# Design review: a minibinder against a bacterial DNA-binding protein

The starting design was a helical minibinder of 88 residues that met its target, a bacterial DNA-binding protein, mainly through its third helix and N-terminal loop.

Target sequence: MKSVTIEAKTFAEMLGITEGELIFAIKKTGTFKNKTIPQPHEPHKSNNRFLYSDVMRFIESLKDK

Starting design: LDLHPLFNPDVIEEEARRTGMSMEDVRKRKIKEFLRRAREEARLSPRRRRALKRLVRIMKGIAEENFPAVLEEVMREERRSGGGFLLQ

Predicted starting complex, target first:
Amino acid sequence: MKSVTIEAKTFAEMLGITEGELIFAIKKTGTFKNKTIPQPHEPHKSNNRFLYSDVMRFIESLKDK
Amino acid sequence: LDLHPLFNPDVIEEEARRTGMSMEDVRKRKIKEFLRRAREEARLSPRRRRALKRLVRIMKGIAEENFPAVLEEVMREERRSGGGFLLQ
């Protein structure tokens, strides 16, 4: 069963920011709203793809204080 | 309206097994159903139209990246049927 992935553009849209803002946050601090941004699914490929499950878990964590 | 049924592989696989449909046909049906529900909600609640268009755009982005052939087929069928206001 193939896992569903999300590219950085779509991830940024779900967060309400631009792709450039997401990439900058990843490189500069590794955080968004004081929560650690999930690592890319295949970091060695430099493709900026994230697991759908990691993204949804991260977004849910932003609902907490 | 929820993205999880479209992108949870366990849901898709279980339905395919239960119905005898291929995984791709189940995904196609679920994308069509998602679009149908989005059109209905936009019709019933005009205030939500912009939010629904954004949600559809997000769904299309994920689907295009992960199963582009399925999405292309659905979009072609939706344009033929005249459902284009959410599809842009």
């Amino acid at each position: 069963m193939k896992s569903v992935t999300i590219e950085a553009k779509t991830f940024a849209e779900m967060l309400g920011i631009t792709e450039g803002e997401l990439i900058f946050a990843i490189k500069k601090t590794g955080t968004f709203k004081n929560k650690t941004i999930p690592q890319p699914h295949e970091p060695h490929k430099s493709n900026n793809r994230f697991l759908y499950s990691d993204v949804m878990r991260f977004i849910e964590s932003l609902k907490d204080k | 309206l929820d993205l999880h049924p479209l992108f949870n592989p366990d849901v898709i696989e279980e339905e395919a097994r239960r119905t005898g449909m291929s995984m791709e046909d189940v995904r196609k049906r679920k994308i069509k159903e998602f679009l149908r529900r989005a059109r209905e909600e936009a019709r019933l609640s005009p205030r939500r139209r912009r939010a629904l268009k954004r949600l559809v755009r997000i769904m299309k982005g994920i689907a295009e990246e992960n199963f582009p052939a399925v999405l292309e087929e659905v979009m072609r069928e939706e344009r033929r049927s005249g459902g284009g206001f959410l599809l842009q």

Along binder helix 3, Arg54, Arg57 and Ile58 engaged target Glu13, Ile62 lay against target Ile6, Thr10 and Tyr52, and Glu65 and Asn66 hydrogen-bonded to the backbone of a target strand. Binder loop residues His4 and Phe7 met target Tyr52, while helices 1 and 2 touched target Met1.

All structures and binding effects described here were computed, and none was measured in a laboratory. Each variant was built from and compared with the reference, meaning the best design up to that point. Edits always name binder residues.

## 1. p.Phe7Leu

Phe7, in the N-terminal loop, rested against target Val4 and Tyr52. With the starting design as the baseline, p.Phe7Leu lowered predicted affinity and was dropped. Leucine still reached target Tyr52 but not Val4, suggesting that the larger aromatic ring filled this hydrophobic site better.

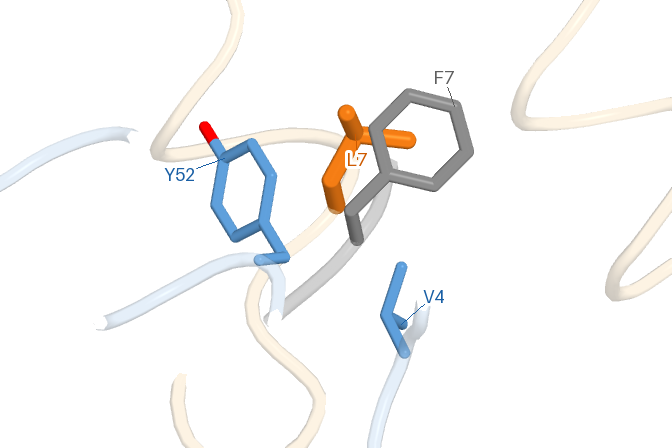
The p.Phe7Leu edit beside target Val4 and Tyr52, with the old side chain gray, the new one orange and target residues blue. Here and below, any dashes link polar atoms that lie close in one sampled model; the discussion ignores those that don't recur across predictions.

## 2. p.Asn66Ser

Asn66, in helix 3, touched target Val4 and hydrogen-bonded to both the backbone and side chain of target Thr5. For modelled binding, p.Asn66Ser was severely detrimental. The variant could not be placed reliably on the target. Serine was probably too short to replace an amide that can both donate and accept hydrogen bonds along a strand.

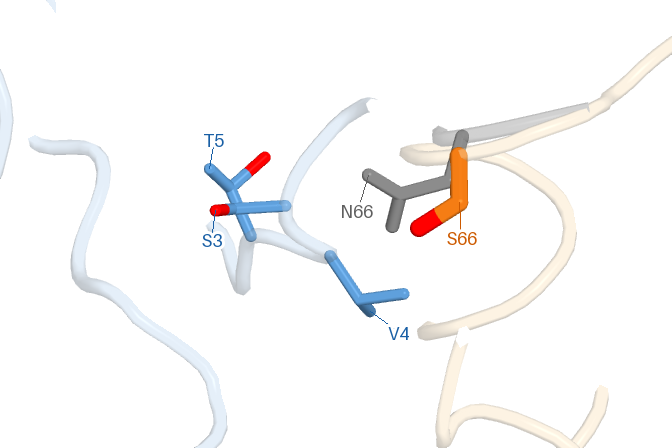
The p.Asn66Ser variant laid onto the reference pose, near target Ser3, Val4 and Thr5.

## 3. p.Phe7Ala

This edit cut Phe7, which spanned target Val4 and Tyr52, down to a methyl group. Following p.Phe7Ala, the target was expected to be bound far worse than by the reference. No dependable binding arrangement emerged. Together with the milder loss for leucine, this implied a need for hydrophobic bulk here.

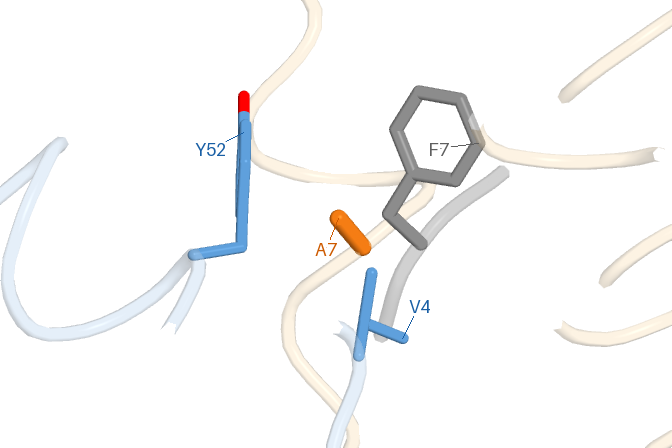
The p.Phe7Ala edit with target Val4 and Tyr52.

## 4. p.Pro9Asn

Pro9, in helix 1, lay against target Met1. Our calculations indicated that p.Pro9Asn favored complex formation, and the variant became the reference. Asn9 hydrogen-bonded to the backbone of target Lys2, while the binder's own Glu13 lost contact with target Met1. The new bond may have helped secure the target's N-terminal segment.

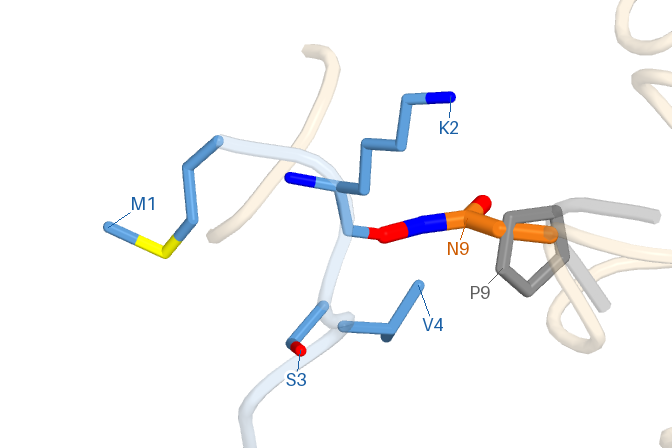
The p.Pro9Asn edit with target Met1, Lys2, Ser3 and Val4.

## 5. p.Asn66Thr

In the new reference, Asn66 contacted target Val4 and bonded to the backbone of target Thr5. Against that baseline, p.Asn66Thr sharply lowered computed affinity. As with serine, the binder's placement was uncertain. Threonine's extra methyl group apparently could not make up for the reach and bonding geometry of the amide.

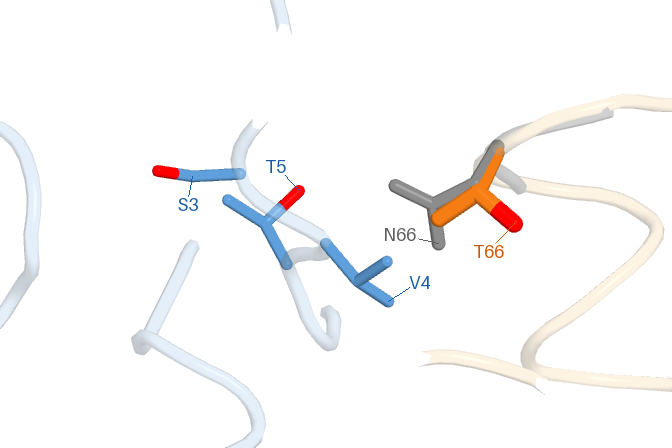
The p.Asn66Thr variant superimposed on the reference pose, with target Ser3, Val4 and Thr5.

## 6. p.Glu78Leu/p.Phe85Ser

Neither Glu78, in helix 4, nor Phe85, in the C-terminal loop, touched the target consistently. For predicted binding, the pair was beneficial, and both edits were carried forward. The new residues made no lasting target contact either, so the interface did not explain the gain, and neither edit could be credited alone.

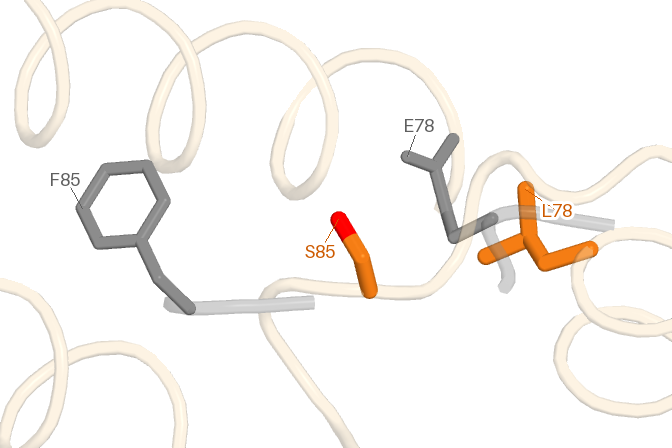
The p.Glu78Leu/p.Phe85Ser edits, with no target residue near enough to draw.

## 7. p.Asn9Gln/p.Ile62Leu

Asn9 touched target Met1 and bonded to the backbone of target Lys2, while Ile62 in helix 3 sat against target Ile6. Following these edits, the target was predicted to be bound much more weakly. The model settled on no trustworthy complex. The longer amide or the shifted branch point might have spoiled a close fit, but their effects were not separated.

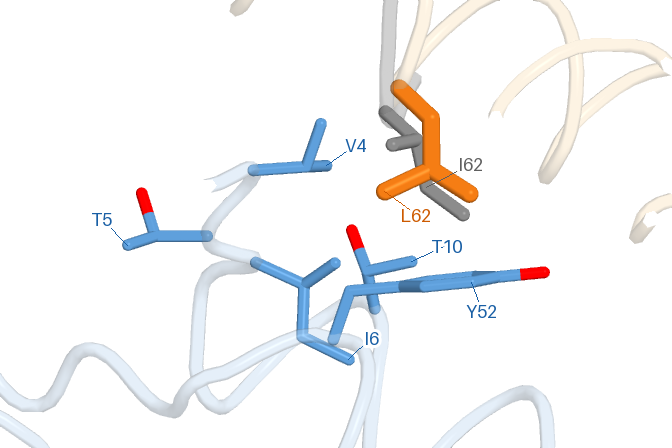
The p.Ile62Leu edit among target Val4, Thr5, Ile6, Thr10 and Tyr52.

## 8. p.Met59Ala

Met59 belonged to helix 3 but had no persistent target contact. Our calculations indicated that p.Met59Ala strongly disfavored complex formation. The binder moved, Ala59 only grazed target Tyr52, and binder Glu65 lost its hold on target Glu7 and Thr10. Methionine may have supported the binder's internal packing and so kept the helix in position.

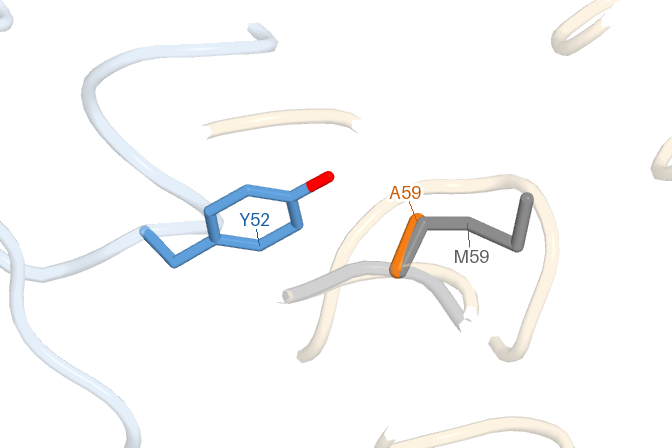
The p.Met59Ala edit near target Tyr52, with the old binder laid onto the variant's pose.

## 9. p.His4Asn

His4, in the N-terminal loop, hydrogen-bonded to target Tyr52 through its side chain and leaned on target Tyr52 and Met56. Relative to the reference, p.His4Asn lowered predicted affinity. Asn4 still touched target Met56 but bonded to Tyr52 only through its backbone, and binder Asn66 lost its bond to the target Thr5 side chain. New contacts from binder Leu3, Glu65 and Phe67 apparently did not compensate.

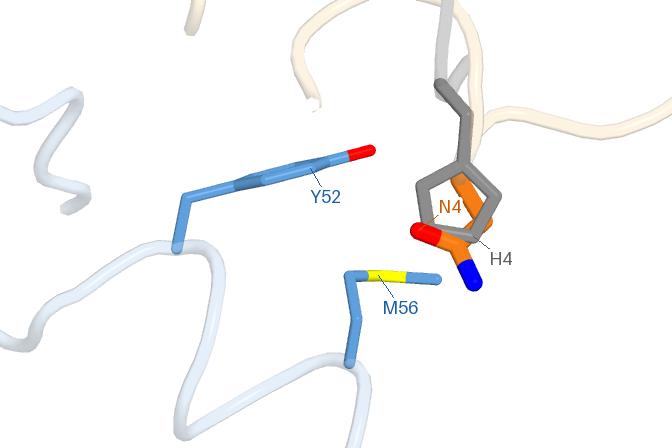
The p.His4Asn edit with target Tyr52 and Met56.

## 10. p.Arg27Lys/p.Phe67Leu

Arg27, in helix 2, brushed target Met1 and Val4, and loop residue Phe67 just reached target Val4. For computed binding, the pair was highly detrimental, leaving no well-defined complex. Such light contacts did not explain so large a loss. Either residue might have helped to organize the binder's fold.

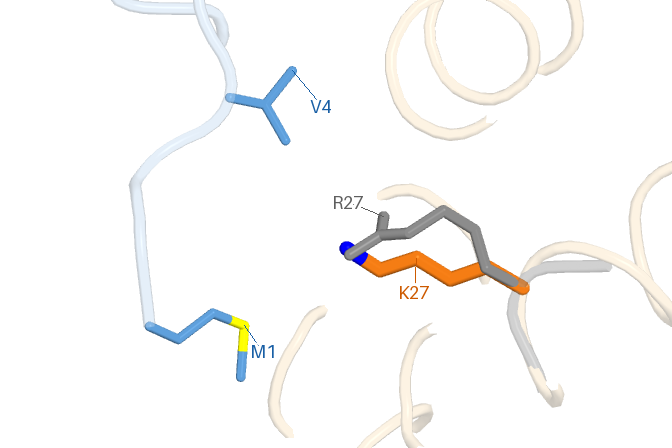
The p.Arg27Lys edit near target Met1 and Val4, with the variant laid onto the reference pose.

## 11. p.His4Phe

This edit put a nonpolar ring in place of His4, which bonded to target Tyr52 and touched both it and target Met56. Following p.His4Phe, the target was expected to be bound worse than by the reference. Phe4 touched both residues but bonded only through its backbone, and the changes elsewhere matched those for asparagine. Histidine's advantage thus seemed to lie in combining a ring with a polar group.

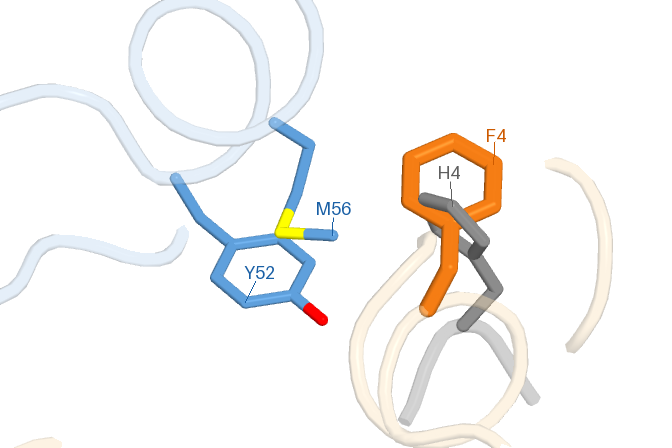
The p.His4Phe edit with target Tyr52 and Met56.

## 12. p.Leu6Ile

Leu6 sat in the N-terminal loop without regular target contact. Our calculations indicated that p.Leu6Ile favored complex formation, and it joined the reference. Ile6 made no regular contact either, but binder His4 added a backbone hydrogen bond to target Tyr52 while keeping its side-chain bond. The β-branched residue may have steadied the loop in a suitable shape.

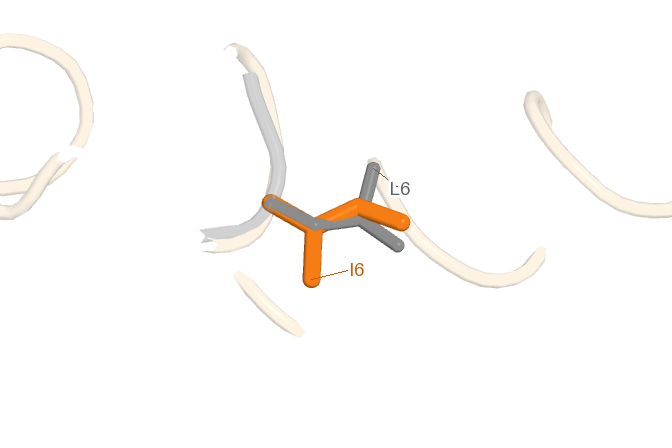
The p.Leu6Ile edit, with no target residue within drawing distance.

## 13. p.His4Val/p.Ile58His

His4 engaged target Tyr52 and Met56, and Ile58 in helix 3 lay across target Glu13 and Met14. Compared with the reference, the pair greatly lowered modelled affinity. Val4 kept only the backbone bond to target Tyr52, and His58 touched only target Met14. Binder Arg54 also lost its bond to target Glu13, and binder Ile62 its contact with target Thr10. Both patches appeared weakened, though each edit's share was unknown.

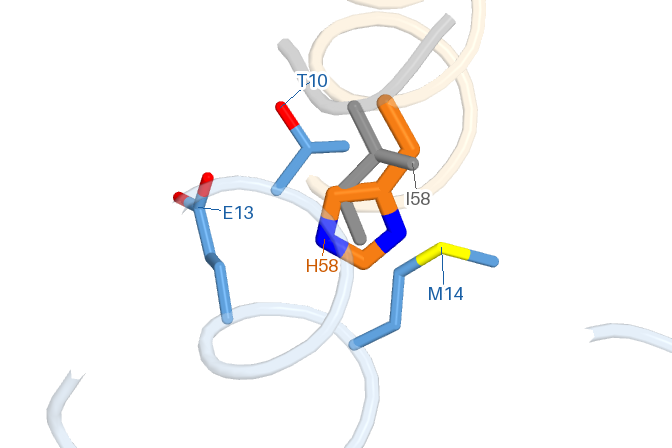
The p.Ile58His edit with target Thr10, Glu13 and Met14.

## 14. p.Phe7Leu

The first edit recurred on the updated reference, where Phe7 still spanned target Val4 and Tyr52. For predicted binding, it was strongly detrimental. Leucine reached both residues this time, but binder Asn66 lost its bond to the target Thr5 side chain, while binder Glu65 gained a salt bridge to target Arg49. Touching the same partners seemed insufficient without the ring's size and flat shape.

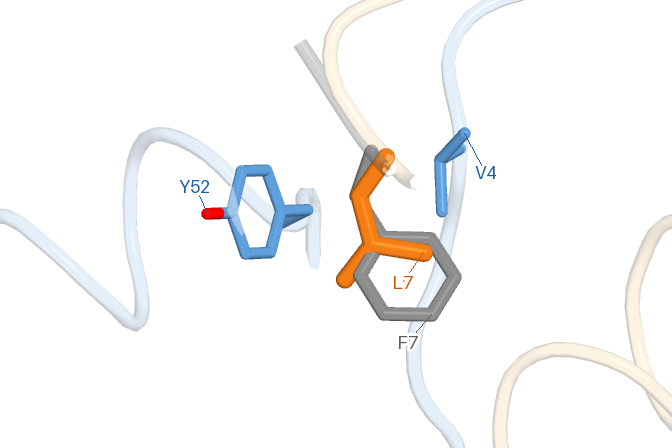
The p.Phe7Leu edit in this later design, with target Val4 and Tyr52.

## 15. p.Gly61Ser

Gly61, in helix 3, made no stable target contact. Following p.Gly61Ser, the target was predicted to be bound better than by the reference, and the edit was kept. Ser61 rested against target Thr10. It probably filled a small gap, and replacing glycine may also have stiffened the helix.

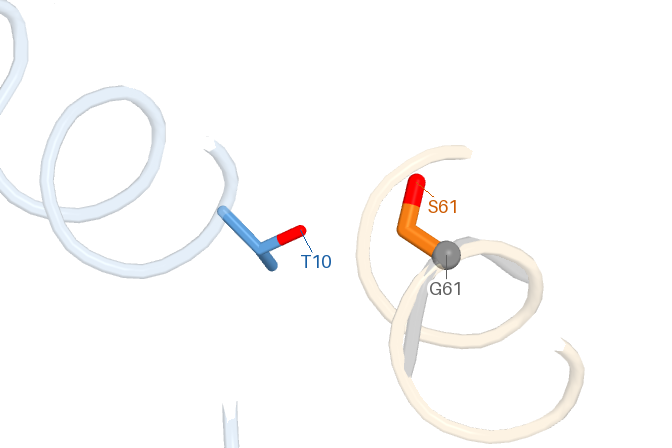
The p.Gly61Ser edit beside target Thr10.

## 16. p.Glu64Arg

Glu64, also in helix 3, had no consistent partner on the target. Our calculations indicated that p.Glu64Arg was roughly neutral toward complex formation, so the reference stood. Arginine found no steady partner either, which likely explained why the charge could be reversed.

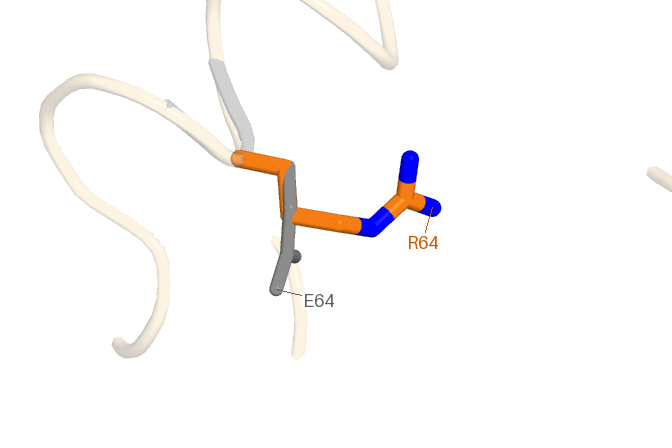
The p.Glu64Arg edit, with no target residue close enough to show.

## 17. p.Gly84Leu

Gly84 lay in the C-terminal loop, with no lasting target contact. The edit p.Gly84Leu kept computed affinity near the reference's baseline and was not adopted. Leu84 also stayed out of the interface, where the added bulk presumably mattered little.

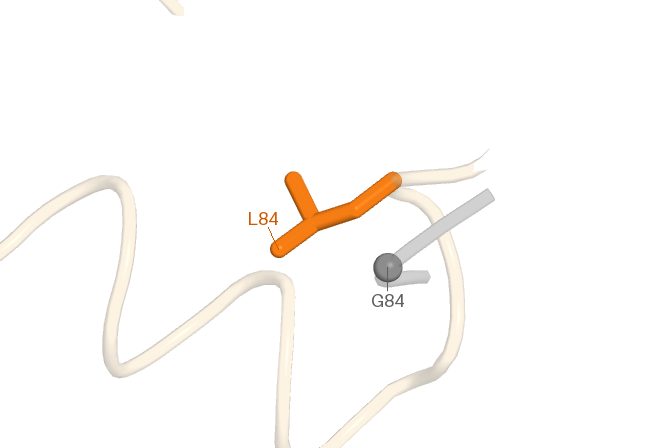
The p.Gly84Leu edit, with no target residue nearby to draw.

## 18. p.Leu35Val

Leu35, in helix 2, did not regularly touch the target. For modelled binding, p.Leu35Val was essentially neutral, and leucine was retained. Val35 likewise made no persistent contact, and the fold seemed to tolerate the smaller hydrophobic residue.

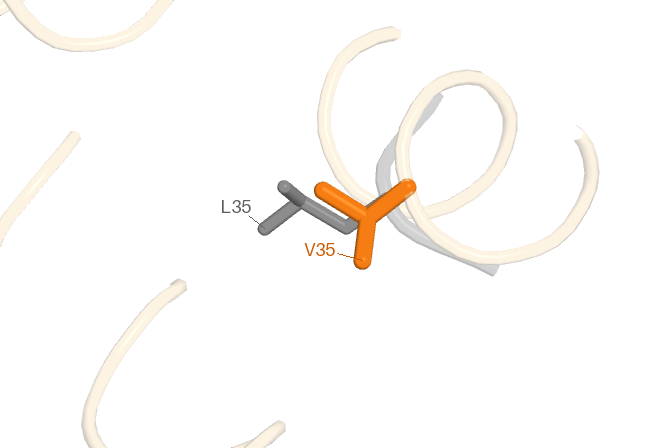
The p.Leu35Val edit, with no target residue in drawing range.

## 19. p.Arg54Tyr/p.Glu65Tyr

In helix 3, Arg54 bonded to the backbone of target Glu13 and Met14. Glu65 hydrogen-bonded with target Glu7, Thr10 and Arg49, despite lying near the like charge of Glu7. Following these edits, the target was expected to be bound far worse, and the reference stood. Tyr54 engaged only target Glu13, and Tyr65 merely leaned on target Arg49. Target Thr10 touched binder Ile58 and lost binder Ser61. The missing hydrogen bonds were a plausible cause, though neither edit was isolated.

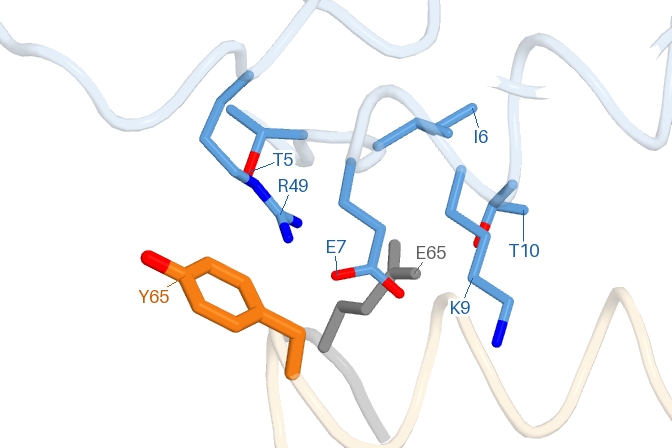
The p.Glu65Tyr edit with target Thr5, Ile6, Glu7, Lys9, Thr10 and Arg49.

## The final design and what the predictions favored

The best design was variant 15, carrying p.Leu6Ile/p.Pro9Asn/p.Gly61Ser/p.Glu78Leu/p.Phe85Ser. It was predicted to bind far better than the starting design, with a confidently modelled interface.

Final design: LDLHPIFNNDVIEEEARRTGMSMEDVRKRKIKEFLRRAREEARLSPRRRRALKRLVRIMKSIAEENFPAVLEEVMRELRRSGGGSLLQ

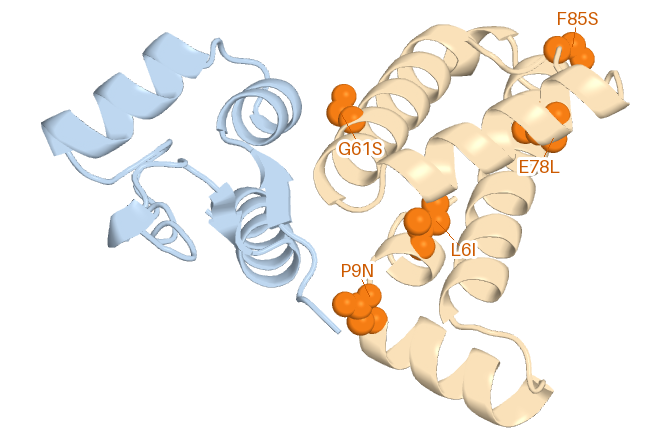
The whole final complex, with the target pale blue, the binder pale orange and side chains that differ from the start as orange spheres.

Around target Val4, Tyr52 and Met56, the predictions favored a binder loop offering a large aromatic ring at position 7 and a hydrogen-bonding ring, histidine, at position 4. They also favored asparagine amides against the target backbone, with binder Asn66 at target Thr5 and binder Asn9 at target Lys2. Opposite target Thr10, serine was preferred to glycine at binder position 61.

The rest of helix 3 supplied hydrophobic Ile58 and Ile62 against target Met14 and Ile6, hydrogen bonds from Arg54 and Glu65, and a salt bridge from Arg57 to target Glu13. The case for keeping these was less direct, since Arg57 was never edited and the others changed only in pairs.

The predictions argued against shrinking binder Phe7, replacing His4, or exchanging Asn66 for a short hydroxyl side chain. Residues without steady target contact also deserved care: binder positions 35, 64 and 84 tolerated the edits tried, but isoleucine at position 6 improved predicted binding and trimming Met59 to alanine greatly weakened it.